Researcher: The target is a bacterial acylphosphatase: MSAAEVRLTAWVHGRVQGVGFRWWTRCRALELGLTGYAANQADGRVLVVAQGSRESGEQLLRLLQGGATPGRVDKVVADWSEASQRIAGFSER

The starting minibinder is: STEQLKELLEELKRKKERLKKLIEELKKSGRVEEFEDEIYFFEEEDFVVLDEEEGDIGGLDVEEAIRKFEEQLEEMEKLIRMPEEILARRAR

Modelled complex:
Amino acid sequence: MSAAEVRLTAWVHGRVQGVGFRWWTRCRALELGLTGYAANQADGRVLVVAQGSRESGEQLLRLLQGGATPGRVDKVVADWSEASQRIAGFSER
Amino acid sequence: STEQLKELLEELKRKKERLKKLIEELKKSGRVEEFEDEIYFFEEEDFVVLDEEEGDIGGLDVEEAIRKFEEQLEEMEKLIRMPEEILARRAR
Repeated sequence: MSAAEVRLTAWVHGRVQGVGFRWWTRCRALELGLTGYAANQADGRVLVVAQGSRESGEQLLRLLQGGATPGRVDKVVADWSEASQRIAGFSER
Repeated sequence: STEQLKELLEELKRKKERLKKLIEELKKSGRVEEFEDEIYFFEEEDFVVLDEEEGDIGGLDVEEAIRKFEEQLEEMEKLIRMPEEILARRAR
């Protein structure tokens, strides 16, 4: 029986654009087996959408906040939902 | 997946070599204006911050641009090491 995957939606605040943050996030997500994307927002935030196991999503969220990212993460506003639509791979947008 | 990490690694390696070439050309030319398209490419690829409110490269000092790009080259090398390490572990 397949368990429903979870969807992490994380709004990342800080000095996170122009520093390779989306590529860093893609690498960590692929390492964790997550699918989704990271997208620069016009207001300077990065939106991270990740789908997969709850454990992997929680680990990605810890990594986003853990101080090892490029740039400087000041705050992550996260929301969890059920992943009802499959996403192929993990991309930067 | 391992294939997705290989794809990411190849993308980063291509961008790294392209950035190295841009740095060499900036050092040779001393002028950012001749390389506007390439500089905007790296901004779009999330590897440099320009004055985003103005969106204008024309006021960018070439020495400052070279410093910014050299810093980003170092960051790209760190990014490349991550998937290389993962792939090496999976190959064992």

All structures and binding outcomes here are computed, not measured.

What happens to predicted affinity when D46G is introduced into the binder?

Modeller: It rises, so this mutant becomes the incumbent. Asp46, in a binder loop, touches target Gln17, forms a salt bridge with Arg22, and hydrogen-bonds to Asn40 and the backbone of Gly18, Phe21 and Arg22. Glycine keeps only the backbone-to-backbone bonds with target Val19 and Gly20. The lost contacts don't explain a gain, but glycine may ease loop strain or avoid the cost of burying a charge.

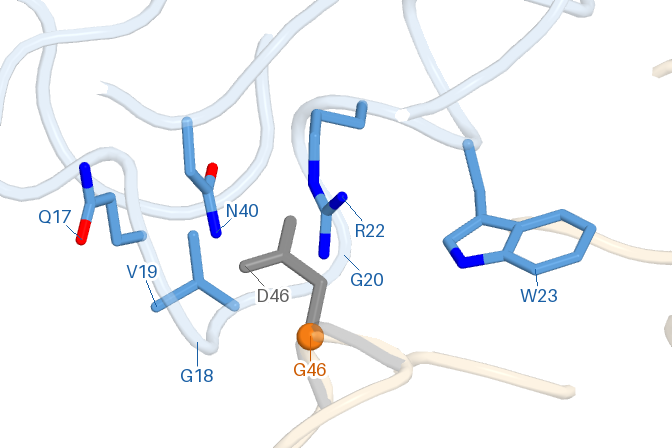
D46G near target Gln17, Gly18, Val19, Gly20, Arg22, Trp23 and Asn40, with the old side chain gray, the new one orange and target residues blue. These views use one predicted model apiece and draw its polar contacts as dashes; the description keeps to bonds found in a majority of the models.

Researcher: Verdict on Q4E with P83V?

Modeller: Predicted to be neutral, so neither is kept. In the binder's first helix, Glu4 rests against target Leu30 as glutamine does. In the third, Val83 takes over proline's contact with target Cys27. Both roughly preserve size, which may be why little changes.

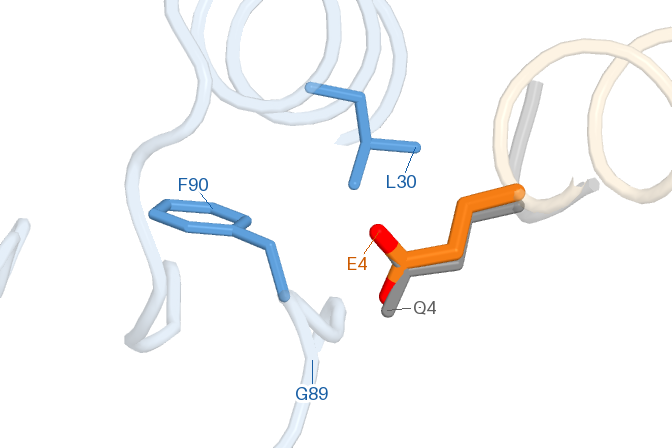
Q4E near target Leu30, Gly89 and Phe90.

Researcher: Tell me whether E11Y with L12I binds better or worse than the incumbent.

Modeller: Far worse, by prediction. In the first helix, binder Glu11 and Leu12 both lie against target Trp23, and Glu11 forms a salt bridge with target Arg26. Tyrosine cannot supply that charge, and isoleucine branches closer to the backbone. The mutant has no reliable placement on the target, and either replacement could be responsible.

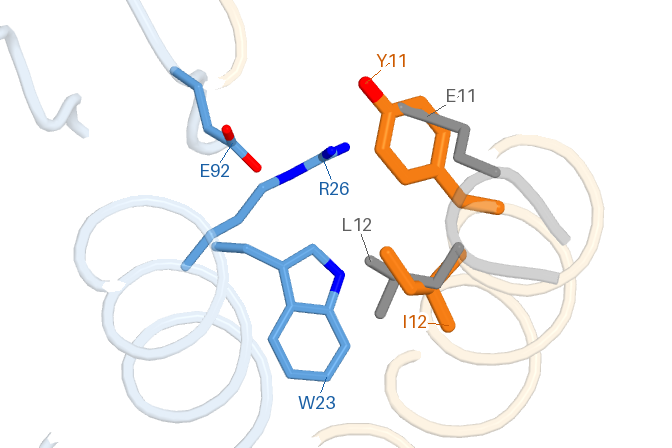
E11Y and L12I near target Trp23, Arg26 and Glu92.

Researcher: Does Q4E with E75N leave the target bound more firmly?

Modeller: Yes, more firmly in the model, and both carry forward. Binder position 4 still touches target Leu30, while position 75, in the third helix, has no consistent target contact before or after. The contacts don't explain the gain, and neither replacement appears alone.

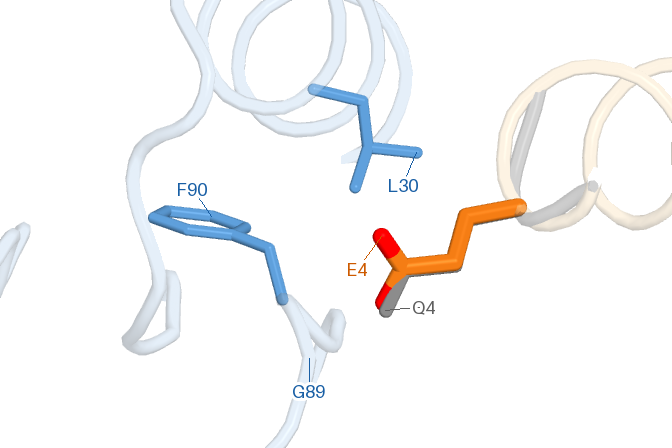
Q4E near target Leu30, Gly89 and Phe90.

Researcher: Does M82L reduce the binder's hold?

Modeller: No, the predicted hold is about the same, and the incumbent stays. Met82, in the binder's third helix, lies against target Trp24, Cys27 and Arg28. The shorter leucine loses Trp24, while binder Leu5 picks up Cys27, perhaps compensating.

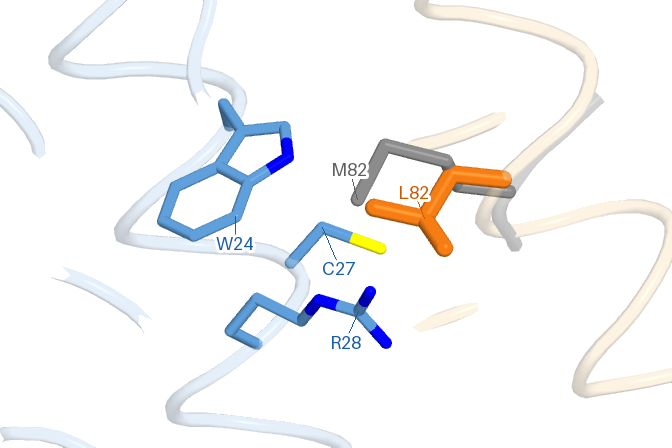
M82L near target Trp24, Cys27 and Arg28.

Researcher: What happens to affinity with E45Q?

Modeller: Predicted affinity holds steady, so it isn't kept. Glu45, in the binder's second helix, sits near the like charge of target Glu92. Glutamine removes that pairing and retains the backbone-mediated hydrogen bonds to target Arg22 and Trp23. Any repulsion apparently costs little.

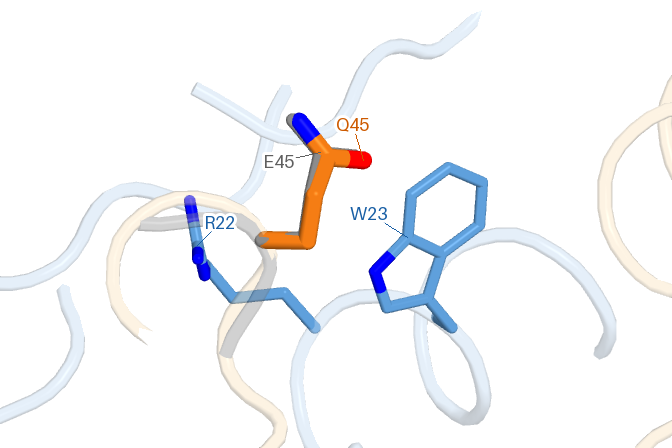
E45Q near target Arg22 and Trp23.

Researcher: Verdict on L5V with E44P?

Modeller: Strongly detrimental in the prediction, with no dependable bound arrangement. Binder Leu5, in the first helix, contacts target Leu30, and Glu44, in the second, makes a backbone-mediated hydrogen bond to target Arg22. Valine has less reach, and proline can distort a helix, but their effects can't be separated.

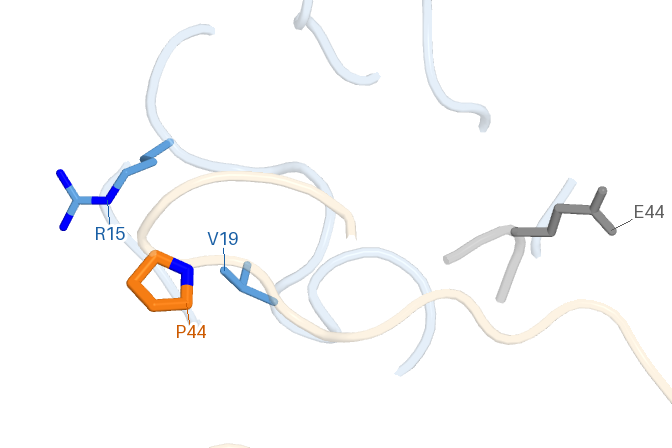
E44P, laid onto the earlier design's pose, near target Arg15 and Val19.

Researcher: Is L5F better or worse than the incumbent?

Modeller: Predicted binding is far worse. Binder Leu5 fits against target Leu30, whereas with phenylalanine the model cannot settle on a placement. The ring is also hydrophobic, so its bulk or shape is the likelier problem.

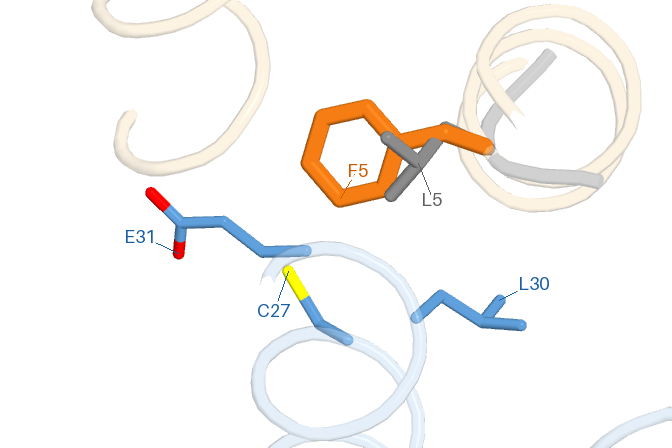
L5F near target Cys27, Leu30 and Glu31.

Researcher: Is the target bound more firmly with F47Y and I86T?

Modeller: No, much less firmly, according to the prediction. Phe47, in the binder loop, sits against target Gly20 and Trp23, and Ile86, in the third helix, against target Glu31. Each replacement adds a hydroxyl to a nonpolar contact. Either might be disruptive, but the mutant's position is too uncertain to tell.

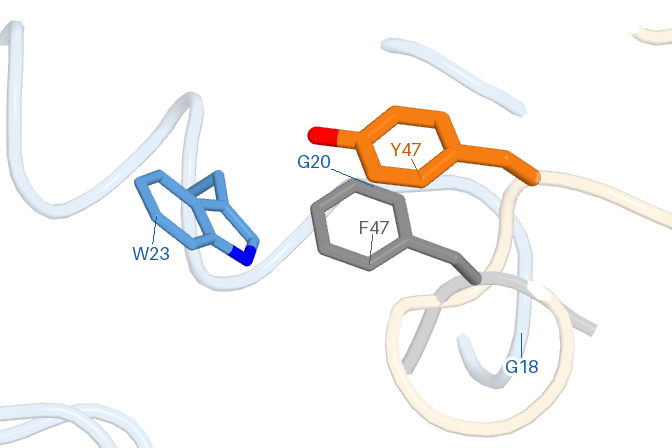
F47Y near target Gly18, Gly20 and Trp23.

Researcher: Does F47Y alone reduce the hold?

Modeller: Yes, the computed hold drops sharply, so this replacement is damaging without I86T. Tyr47 gives up phenylalanine's close fit and only grazes target Gly18, Trp23 and Glu92. Binder Glu11 also leaves target Trp23, and binder Glu44 loses its bond to target Arg22. The site may lack room or a partner for the hydroxyl.

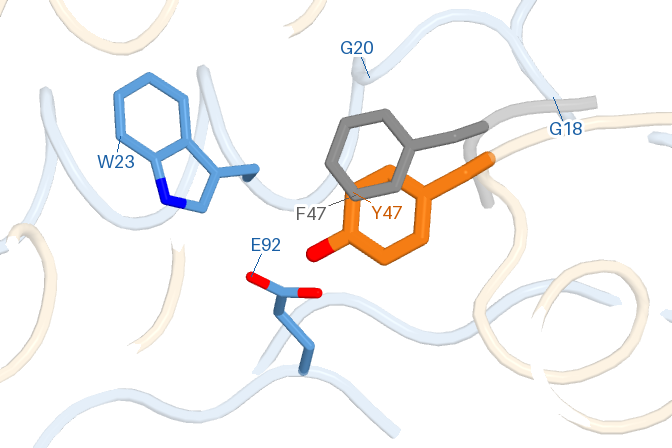
F47Y near target Gly18, Gly20, Trp23 and Glu92.

Researcher: What happens to affinity with V48S?

Modeller: Predicted affinity rises, making this the new incumbent. In the previous one, the binder loop's Val48 only brushes target Gly18. Serine nestles against that glycine and restores a backbone-to-backbone hydrogen bond present in the starting design. Binder Gln72, in the third helix, also gains a bond to the same target backbone. A smaller, unbranched side chain probably allows a closer approach.

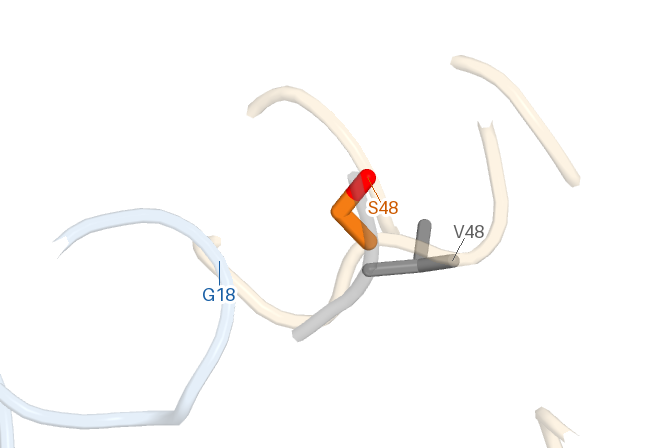
V48S near target Gly18.

Researcher: Verdict on L5F with E33K?

Modeller: Predicted to be strongly detrimental. Binder Phe5 extends beyond target Leu30 to Cys27 and Glu31, while loop position 33 has no lasting target contact with either charge. Binder Leu8 loses target Leu30, and binder Glu11 loses target Trp23 and its Arg26 salt bridge. New contacts with target Val19 and Pro70 suggest a shifted binder, plausibly pushed by the ring.

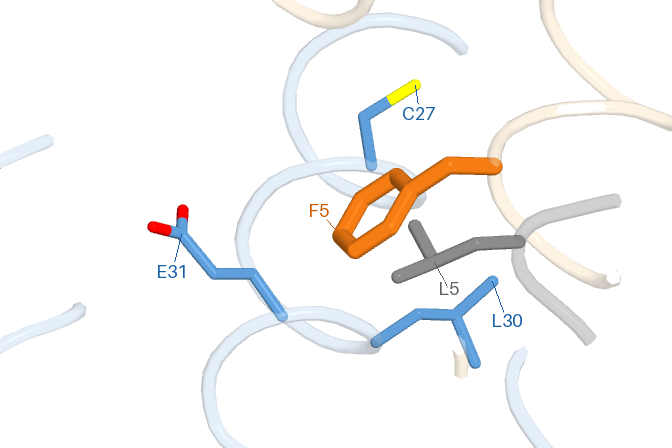
L5F near target Cys27, Leu30 and Glu31.

Researcher: Is L5F with L12F better or worse?

Modeller: Far worse in the model. Binder Phe5 again spreads over target Cys27, Leu30 and Glu31, and Phe12 touches target Trp23 as leucine does. The same binder Leu8 and Glu11 contacts disappear, despite additions such as binder Pro83 meeting target Trp23. Larger side chains may be displacing the first helix.

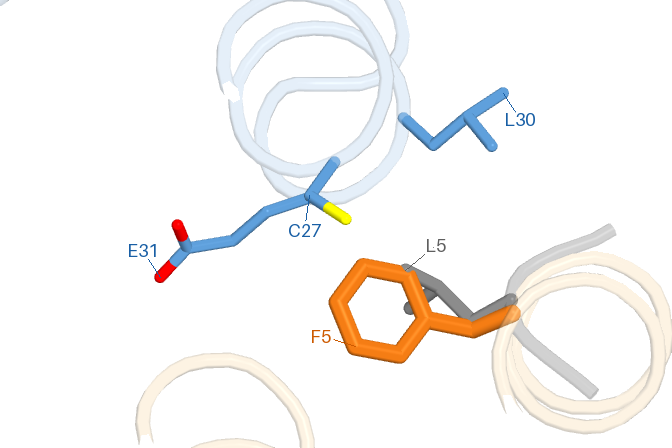
L5F near target Cys27, Leu30 and Glu31.

Researcher: Does L5F with E45Q bind the target more firmly?

Modeller: No, it is expected to bind much less firmly. Binder Phe5 contacts target Leu30 and Glu31, while Gln45 loses the hydrogen bond to target Trp23 and only skims it and Arg22. In the third helix, binder Arg89 loses its salt bridge to target Glu31, and Arg90 its bond to that residue's backbone. Since E45Q alone is neutral in an earlier incumbent, L5F is the likelier cause.

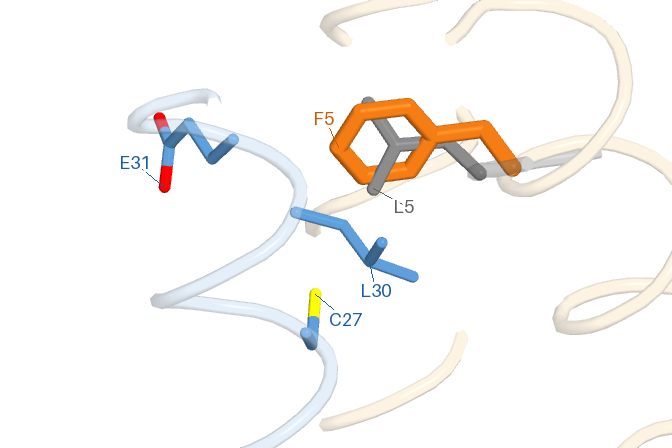
L5F near target Cys27, Leu30 and Glu31.

Researcher: Does L12F with Q72N reduce the hold?

Modeller: Yes, the predicted hold is greatly reduced. Binder Phe12 stays on target Trp23, but the shorter Asn72 loses glutamine's bond to the backbone of target Gly18. Binder Leu8 again leaves target Leu30, and binder Glu11 leaves target Trp23 and Arg26. Both mutants containing Phe12 show this shift, which suggests crowding, though Q72N may contribute.

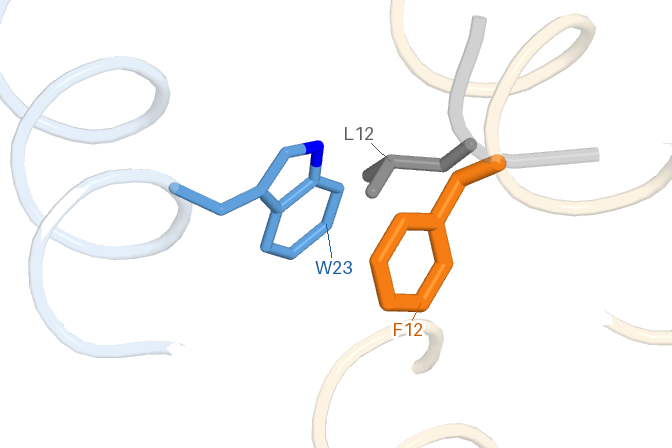
L12F near target Trp23.

Researcher: What happens to affinity with L5F alone, now that the incumbent has Ser48?

Modeller: Predicted affinity falls steeply. Binder Phe5 adds target Glu31 to its Leu30 contact, but binder Leu8 loses target Leu30, Pro83 loses target Cys27, and Arg90 loses target Glu31. The ring seems to disturb both the first and third helices.

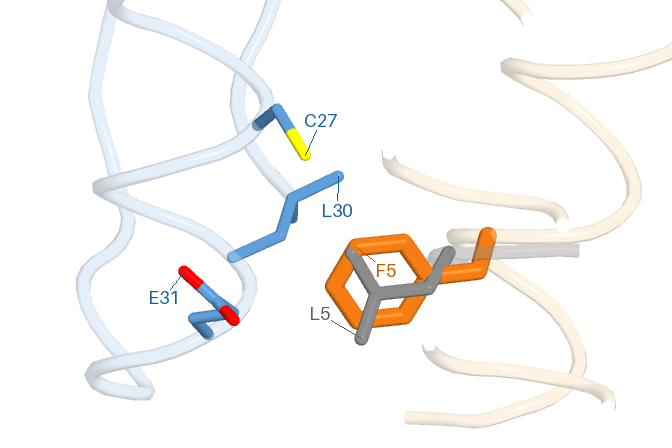
L5F near target Cys27, Leu30 and Glu31.

Researcher: Verdict on G58K?

Modeller: Neutral by prediction, so the incumbent stays. This binder loop position makes no persistent target contact as glycine or lysine, so the added charge presumably has little to act on.

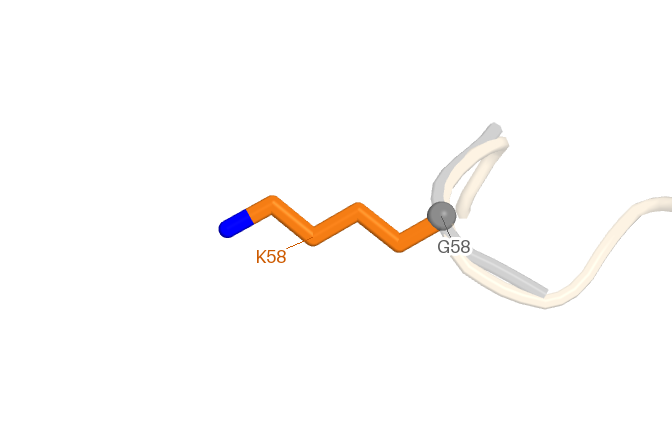
G58K, with no target residue close enough to be drawn.

Researcher: Which design is best overall?

Modeller: The one carrying Q4E, D46G, V48S and E75N, predicted to bind far better than the start, with a confidently modelled interface.

Its sequence is: STEELKELLEELKRKKERLKKLIEELKKSGRVEEFEDEIYFFEEEGFSVLDEEEGDIGGLDVEEAIRKFEEQLENMEKLIRMPEEILARRAR

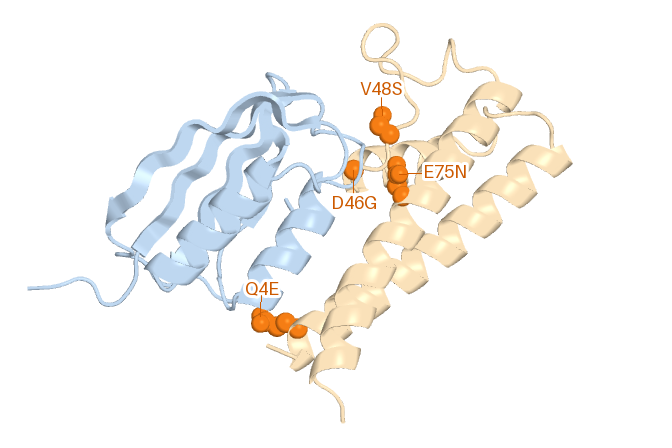
The whole final complex, with the target pale blue, the binder pale orange and side chains that differ from the start as orange spheres.

Researcher: What does this target want from a binder?

Modeller: Along the target loop from Gly18 to Gly20, the predictions favor close backbone pairing, with small residues at binder positions 46 and 48, here glycine and serine. Between them, Phe47 covers target Gly20 and Trp23, and nearby binder Gln72 reaches the target backbone.

Along the target helix from Trp23 to Glu31, they favor nonpolar side chains of moderate size: binder Leu5, Leu8, Leu12, Leu79, Ile86, and methionine or leucine at 82. Binder Glu11 and Arg89 complement the charges of target Arg26 and Glu31, though neither is tested alone. Glu4 and Asn75 are favored as a pair, for unclear reasons.

The clearest things to avoid are phenylalanine at binder position 5 and tyrosine at 47. E11Y, L12I, L12F, L5V, E44P, Q72N and I86T are suspect, but appear only in combinations. Extra bulk that adds local contacts can cost contacts elsewhere, and the predictions favor keeping the overall fit.